The target is the UPF0310 protein NONO_c14720 from Actinomycetes.

Target sequence: MTRYWLAVVSRDHVRRAVALGIVQANHGKRAPMERLRPGDGLVFYSPRTGMREGDPVKSFTGLGTVDDRPVWQAEEQDGCFRPWRRAVGYRREAHDIPIETLRRELELTAVPNWGVVLRRGLVELSAHDFAVISRTMLGTAAAR

Starting minibinder: GYDYYYDYYTFEDMKEFIPPEVMKLLKKLKRKAGIPVDDSKESWKAVFKYMDENRDEVDAEFEKLQ

The two are predicted to dock like this:
Amino acid sequence: MTRYWLAVVSRDHVRRAVALGIVQANHGKRAPMERLRPGDGLVFYSPRTGMREGDPVKSFTGLGTVDDRPVWQAEEQDGCFRPWRRAVGYRREAHDIPIETLRRELELTAVPNWGVVLRRGLVELSAHDFAVISRTMLGTAAAR
Amino acid sequence: GYDYYYDYYTFEDMKEFIPPEVMKLLKKLKRKAGIPVDDSKESWKAVFKYMDENRDEVDAEFEKLQ
Repeated sequence: MTRYWLAVVSRDHVRRAVALGIVQANHGKRAPMERLRPGDGLVFYSPRTGMREGDPVKSFTGLGTVDDRPVWQAEEQDGCFRPWRRAVGYRREAHDIPIETLRRELELTAVPNWGVVLRRGLVELSAHDFAVISRTMLGTAAAR
Repeated sequence: GYDYYYDYYTFEDMKEFIPPEVMKLLKKLKRKAGIPVDDSKESWKAVFKYMDENRDEVDAEFEKLQ
């Protein structure tokens, strides 16, 4: 069964993830990467351009499909950082969409505690919400 | 390295979308769990841990707000 996921990530990090064709969790943790399965849909939400700094963007900023390849552990910083990663097939034609433009259409944002839910950083989306976000990011007619 | 998400720092970014009644409920959960009601990082991380460990209770409480 295909699942759909929202990851909360700064825009700068989304751009790097898209350029590398990967996704990884906070501190490079393995468990969040194991929740993702091949074929799952993935969308990123970015509150800001950077983490805790930079400018607010409050937008969906990345869209992709989890690749068939299994989770693996990478090396960065001369071996000082060994993040667990999955490969992702990103839709490069997707454009950023402010969350406020979709707030009335999403089940995610219909409940009063949605800001608390997103604190988890990786949350499951309904198929409805993923379809609304993905169509909007890929098309101009839904961007209104 | 690169950090793609945090539970506490994500909460800080999302605070502007959290209405007063939800904040009141979060404070209530702190009191129930014996967590100091303040704005410290440690206090928020503790109540988030409590919420993750008690999802049915927490879901029921948030359903009452709708």

None of these binders has been made or tested, so the structures and the effects on binding are all predictions.

For binding to the target, M14V is predicted to be highly detrimental. Met14, on the binder's first helix, lies against the target's Tyr45, Trp114, Gly115 and Leu118, a largely nonpolar patch well suited to a long, flexible side chain. With valine there, the binder has no reliable bound pose. Valine is shorter and branches next to the backbone, so it probably cannot fill the same space. The starting design remains the parent.

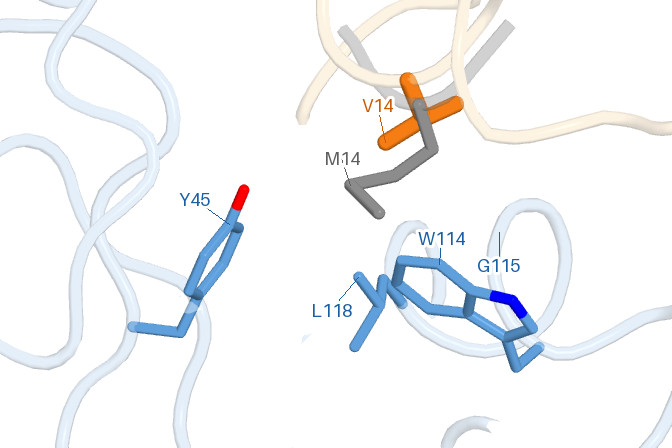
M14V beside target Tyr45, Trp114, Gly115 and Leu118, with the old side chain gray, the new one orange and target residues blue. Here and below, any dashes link polar atoms that lie close in one sampled model; the text follows the consensus of the predictions, so the two can differ.

Bearing the F62H swap, the binder is expected to bind much less strongly. Phe62, on its fourth helix, rests against target Asn113, and the histidine variant cannot be placed on the target with confidence. Histidine keeps a ring, but a smaller and more polar one, which may cover this loop residue less well. Phe62 stays.

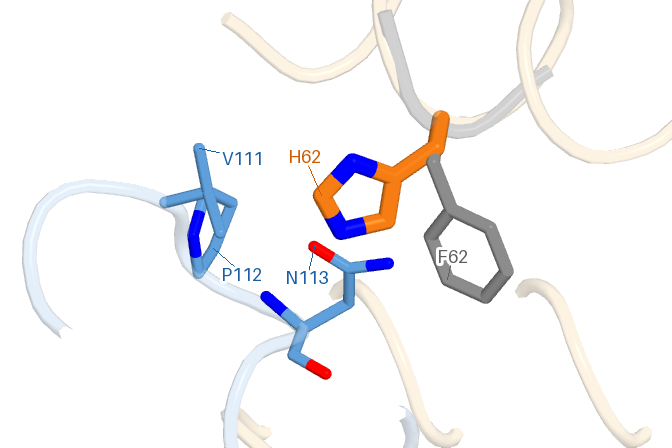
F62H overlaid on the parent's pose, with target Val111, Pro112 and Asn113.

Y6R probably impairs binding severely. In the parent, Tyr6 extends from the first helix to the target's loop residues Asn26 and Met51; with arginine, no convincing complex forms. Arginine has plenty of reach, so the likelier problem is that a flexible, charged chain is a poor substitute for a broad aromatic face against methionine. The swap is dropped.

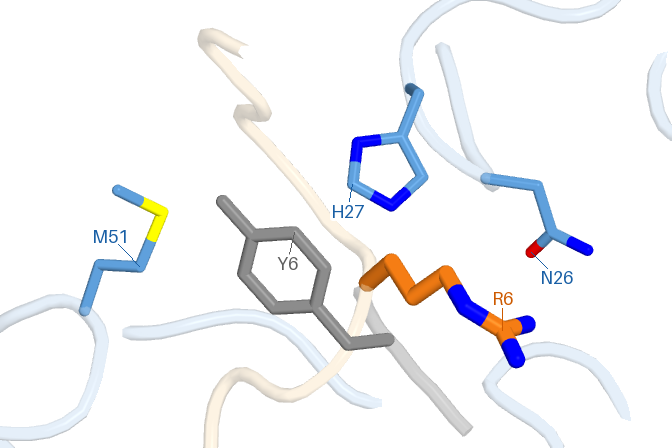
Y6R with target Asn26, His27 and Met51.

V22N is predicted to be very damaging to binding. Val22, on the binder's second helix, sits against target Pro112 and Asn113, whereas the variant has no well-defined pose. Asparagine is similar in size, but its amide needs hydrogen-bond partners that a proline ring cannot offer, and burying it there may be costly. The parent keeps valine.

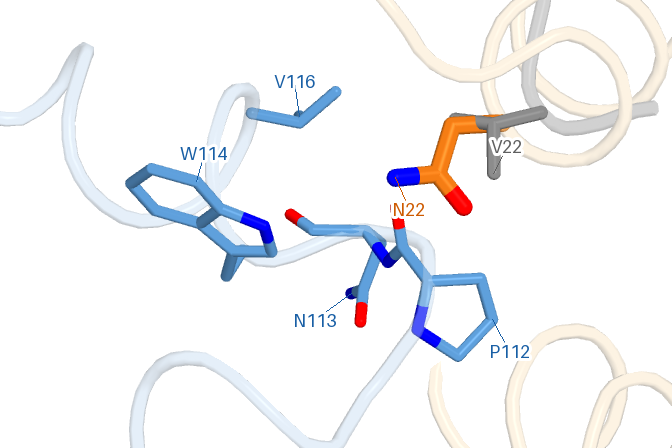
V22N overlaid on the parent's pose, with target Pro112, Asn113, Trp114 and Val116.

Carrying D7A and F17Y together, the binder is predicted to bind more strongly. Both lie on its first helix. Asp7 only grazes target Arg119 and Arg120, while Ala7 settles against Arg119. Tyr17 keeps the phenylalanine's contact with target Trp114 and also reaches Arg103, plausibly because a ring with a polar tip suits a site that is part aromatic and part charged. Elsewhere, binder Tyr5 gains a contact with target Met51 and a hydrogen bond to Arg52, and binder Thr10 now meets target Leu118. The helix seems to seat more fully, though neither swap can be credited alone. This variant becomes the parent.

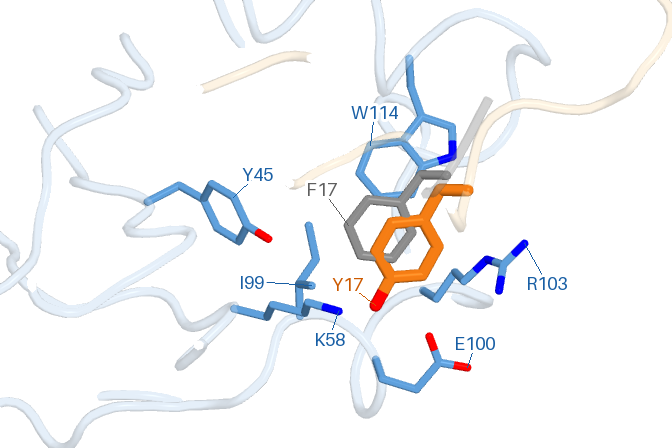
F17Y among target Tyr45, Lys58, Ile99, Glu100, Arg103 and Trp114.

F48Y is likely to weaken binding a great deal. Phe48, on the binder's third helix, lies against target Arg119, and adding a hydroxyl is enough to leave the complex without a dependable pose. There may be no room at the tip of this ring, or no partner for a polar group, but the contacts do not say which. Phe48 is retained.

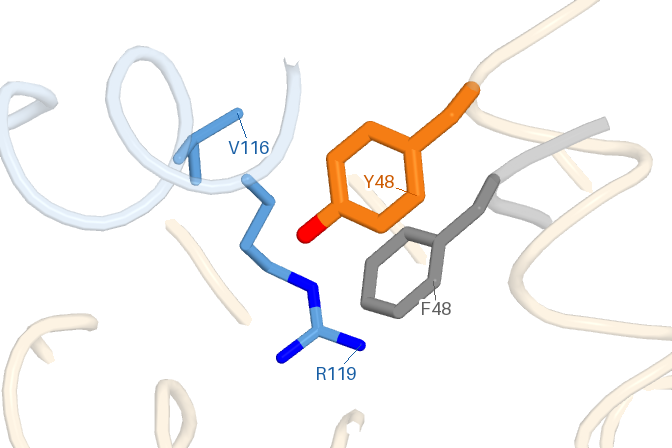
F48Y with target Val116 and Arg119.

For binding, P19K is computed to be strongly detrimental. Pro19 sits in the loop between the binder's first two helices and touches target Pro112; the lysine variant finds no clear docking position. Proline both restrains the backbone and offers a compact nonpolar surface, and losing either could account for the result. The parent is unchanged.

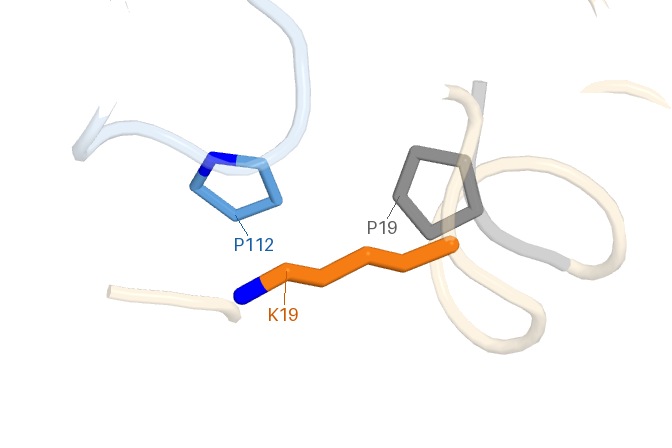
P19K next to target Pro112.

With Y17A, the binder is expected to hold the target far less tightly. The swap removes the ring that lies against target Arg103 and Trp114, and no trustworthy pose remains. A methyl group presumably leaves a gap where the end of the binder's first helix meets these large side chains. Tyr17 stays.

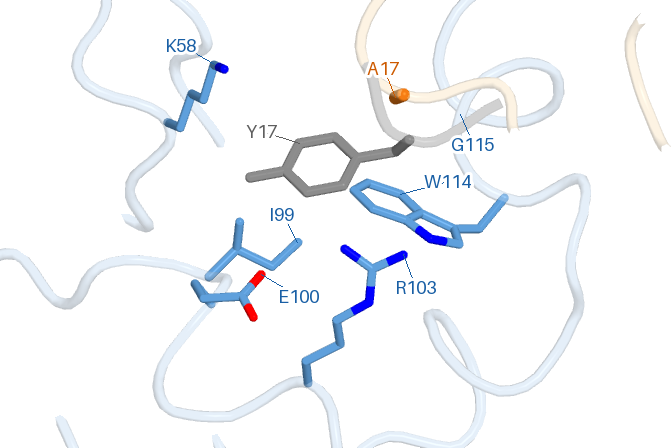
Y17A with target Lys58, Ile99, Glu100, Arg103, Trp114 and Gly115.

Together, E16I and Y17E probably impair binding badly. In the parent, Glu16 forms a salt bridge with target Lys58, and Tyr17 covers target Arg103 and Trp114. The double variant cannot be docked with any certainty. Isoleucine cannot make the salt bridge, and although the new glutamate might in principle pair with the arginine, it offers little to the tryptophan. Either change could be responsible, and neither is kept.

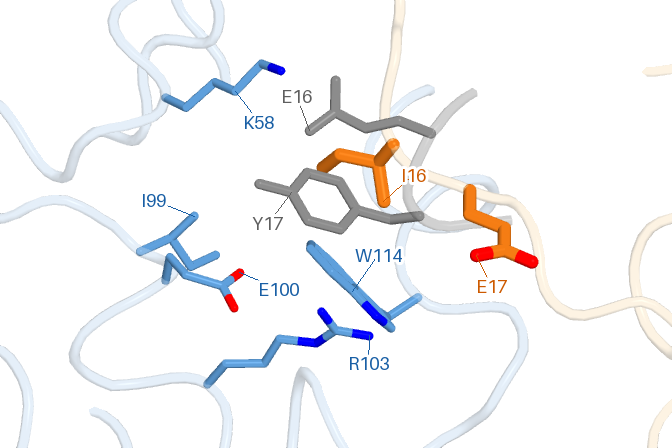
Y17E and E16I overlaid on the parent's pose, with target Lys58, Ile99, Glu100, Arg103 and Trp114.

The predicted effect of Y17M on binding is sharply detrimental. The tyrosine's contacts with target Arg103 and Trp114 give way to an uncertain pose, even though methionine is sizeable and hydrophobic. Only phenylalanine and tyrosine have supported a defined complex at this binder position, which suggests that the flat ring matters beyond simple greasiness. The parent keeps its tyrosine.

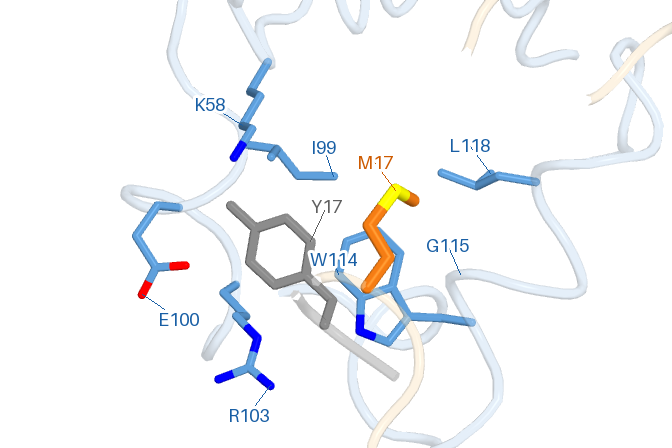
Y17M with nearby target residues, including Arg103, Trp114 and Leu118.

Bearing T10S, the binder is modelled as binding much more weakly. Thr10, midway along its first helix, touches target Leu118 and Arg119, and the serine variant has no settled position on the target. Serine keeps the hydroxyl and loses only a methyl group, so nonpolar bulk appears to be the useful part of threonine here. The swap is discarded.

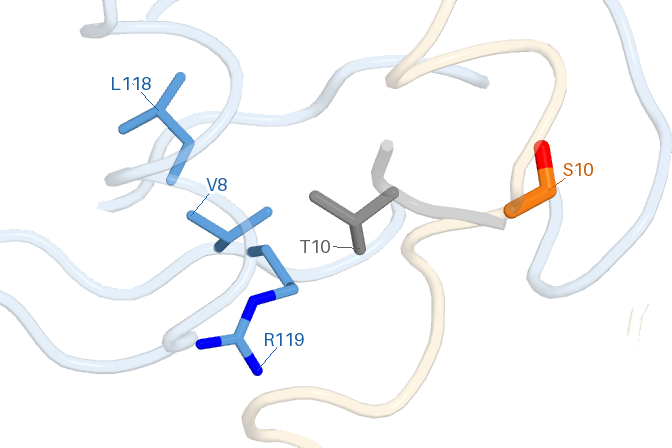
T10S with target Val8, Leu118 and Arg119.

F48D probably causes a large loss of binding. An aspartate facing target Arg119 could in principle form a salt bridge, but with the ring of binder Phe48 gone, no credible complex emerges. Taken with the tyrosine result, this suggests that the position needs an entirely nonpolar side chain, perhaps to support the binder's own core as well as to meet the arginine. Phe48 stays in place.

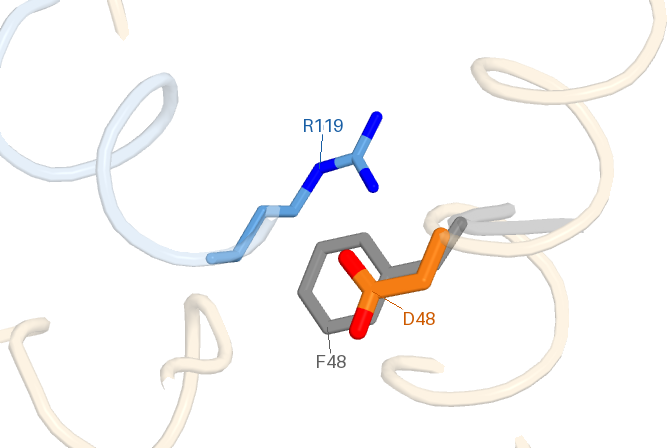
F48D overlaid on the parent's pose, with target Arg119.

For binding to the target, T10I is predicted to be beneficial. Where binder Thr10 contacts target Leu118 and Arg119, Ile10 contacts Arg119 and Val8, a residue on one of the target's strands. Isoleucine keeps threonine's branched shape but is longer and wholly nonpolar, a good match for valine. That fits the serine result, with hydrophobic bulk apparently helping in this spot. The gain comes despite the loss of a salt bridge between binder Asp59 and target Arg120, and this variant is the new parent.

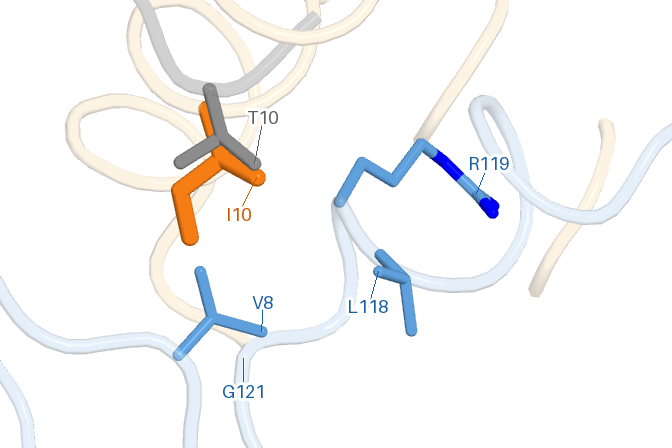
T10I with target Val8, Leu118, Arg119 and Gly121.

With the Y5E swap, the binder is expected to bind more strongly. Tyr5, near the start of its first helix, leans on target Met51, whereas Glu5 makes no persistent contact with the target. Nearby, binder Asp3 gains a backbone hydrogen bond to target Asn26. Removing the ring may let the binder's N-terminus settle closer, and glutamate is generally favorable at the start of a helix, so the benefit may be indirect. Glu5 is carried forward.

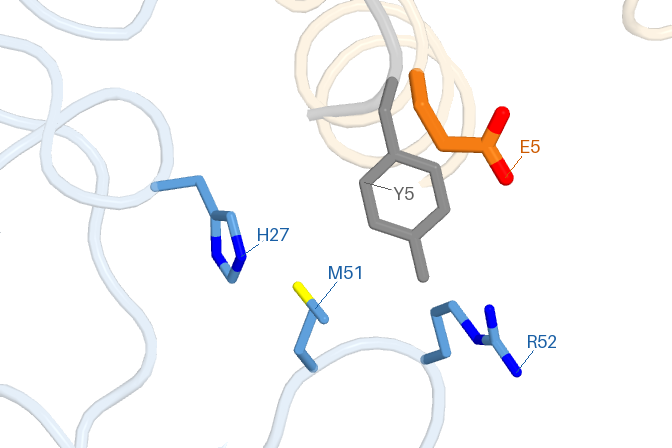
Y5E with target His27, Met51 and Arg52.

D13I combined with F62Q is likely to impair binding greatly. The parent's Asp13, on the first helix, nestles against target Pro47 and Arg48, and its Phe62 meets target Asn113. With both replaced, the bound pose is unresolved. Isoleucine removes a negative charge from beside an arginine, while glutamine, like histidine before it, puts a polar group in place of the phenyl ring. The two effects cannot be separated, and both swaps are dropped.

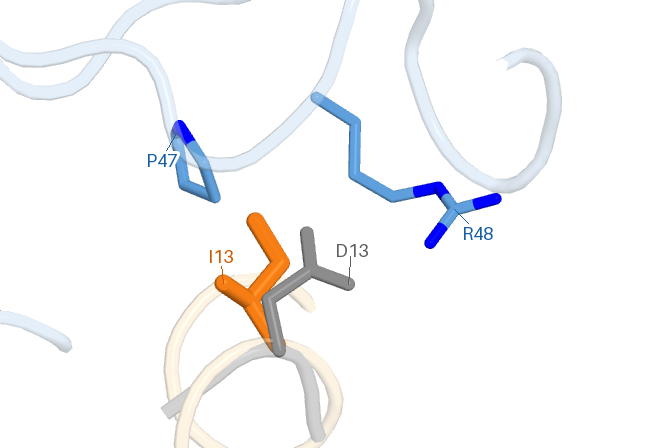
D13I overlaid on the parent's pose, with target Pro47 and Arg48.

The pair F11M and M51V is predicted to be highly detrimental to binding. Binder Phe11, on the first helix, only brushes target Arg119, and Met11 has no lasting target contact. The binder's own Met51, on the third helix, lightly touches target Val116 and Arg119, and Val51 is just as marginal against Arg119 and Arg120. Further away, binder Asp3 loses its hydrogen bond to target Asn26 and binder Leu26 comes off target Val116, although binder Asp13 gains a salt bridge to target Arg48. One or both of the replaced residues may help hold the binder's helices in register. The parent keeps both.

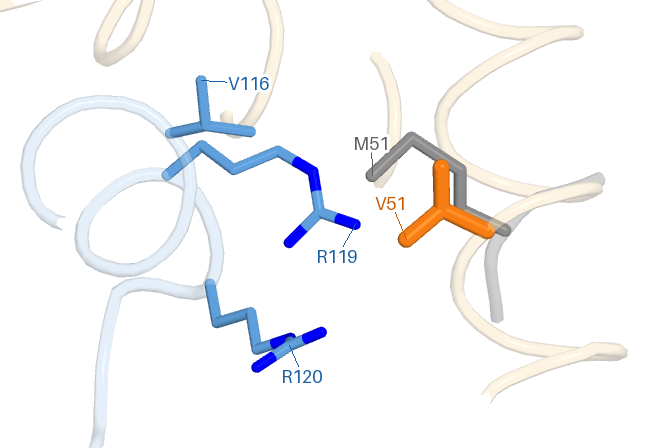
Binder swap M51V with target Val116, Arg119 and Arg120.

Bearing Y9R and E16F, the binder is computed to bind far less strongly. On the parent's first helix, Tyr9 lies against target Arg52 and hydrogen-bonds to it, while Glu16 pairs with target Lys58. The variant has no reliable pose. Arginine would bring a like charge up to Arg52, and phenylalanine cannot pair with Lys58, so either could do the harm. Neither is adopted.

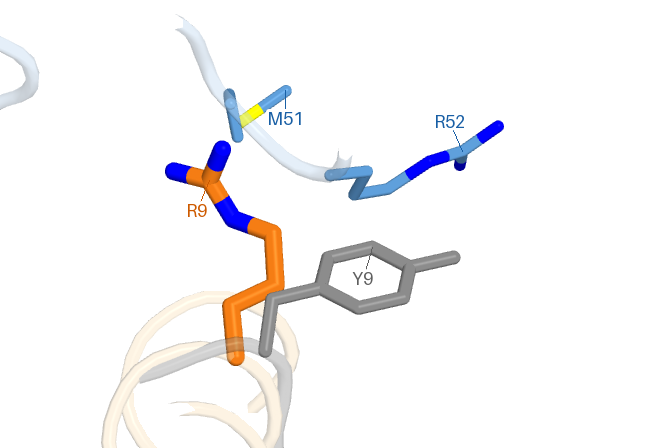
Y9R overlaid on the parent's pose, with target Met51 and Arg52.

The best design overall carries Y5E, D7A, T10I and F17Y. It has a confidently modelled interface and is predicted to bind far better than the starting design.

Final sequence: GYDYEYAYYIFEDMKEYIPPEVMKLLKKLKRKAGIPVDDSKESWKAVFKYMDENRDEVDAEFEKLQ

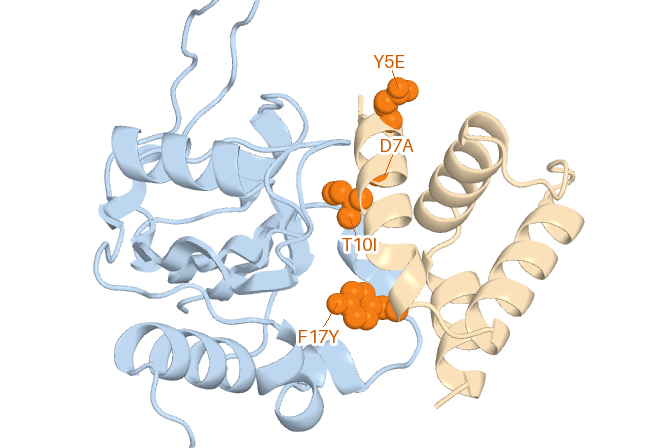
The final complex, with the target pale blue, the binder pale orange and the side chains changed by Y5E, D7A, T10I and F17Y as orange spheres.

The predictions favor a binder whose first helix brings well-fitted, mostly nonpolar side chains to the target helix running from Trp114 to Arg120 and to its neighbors. That means isoleucine at binder position 10 to reach target Val8, a long methionine at 14 against target Tyr45, Trp114 and Leu118, and an aromatic ring at 17 against target Trp114. Tyrosine at 17 and alanine at 7 are favored as a pair. Around this center, the binder does best keeping Tyr6 against target Met51, Pro19 and Val22 against target Pro112, and phenylalanines at 48 and 62 against target Arg119 and Asn113, respectively. Position 5 needs no direct contact and does better as glutamate than as tyrosine.

Binder Tyr9, Asp13 and Glu16 complement the target's basic Arg52, Arg48 and Lys58 and look worth keeping, as do the binder's Phe11 and Met51, though the evidence for all of these comes from double swaps. What the predictions most clearly disfavor is shrinking the side chain at 10 or 14, removing the ring at 6 or 17, and adding polarity or charge at 19, 22, 48 or 62, even where the target residue opposite is itself polar.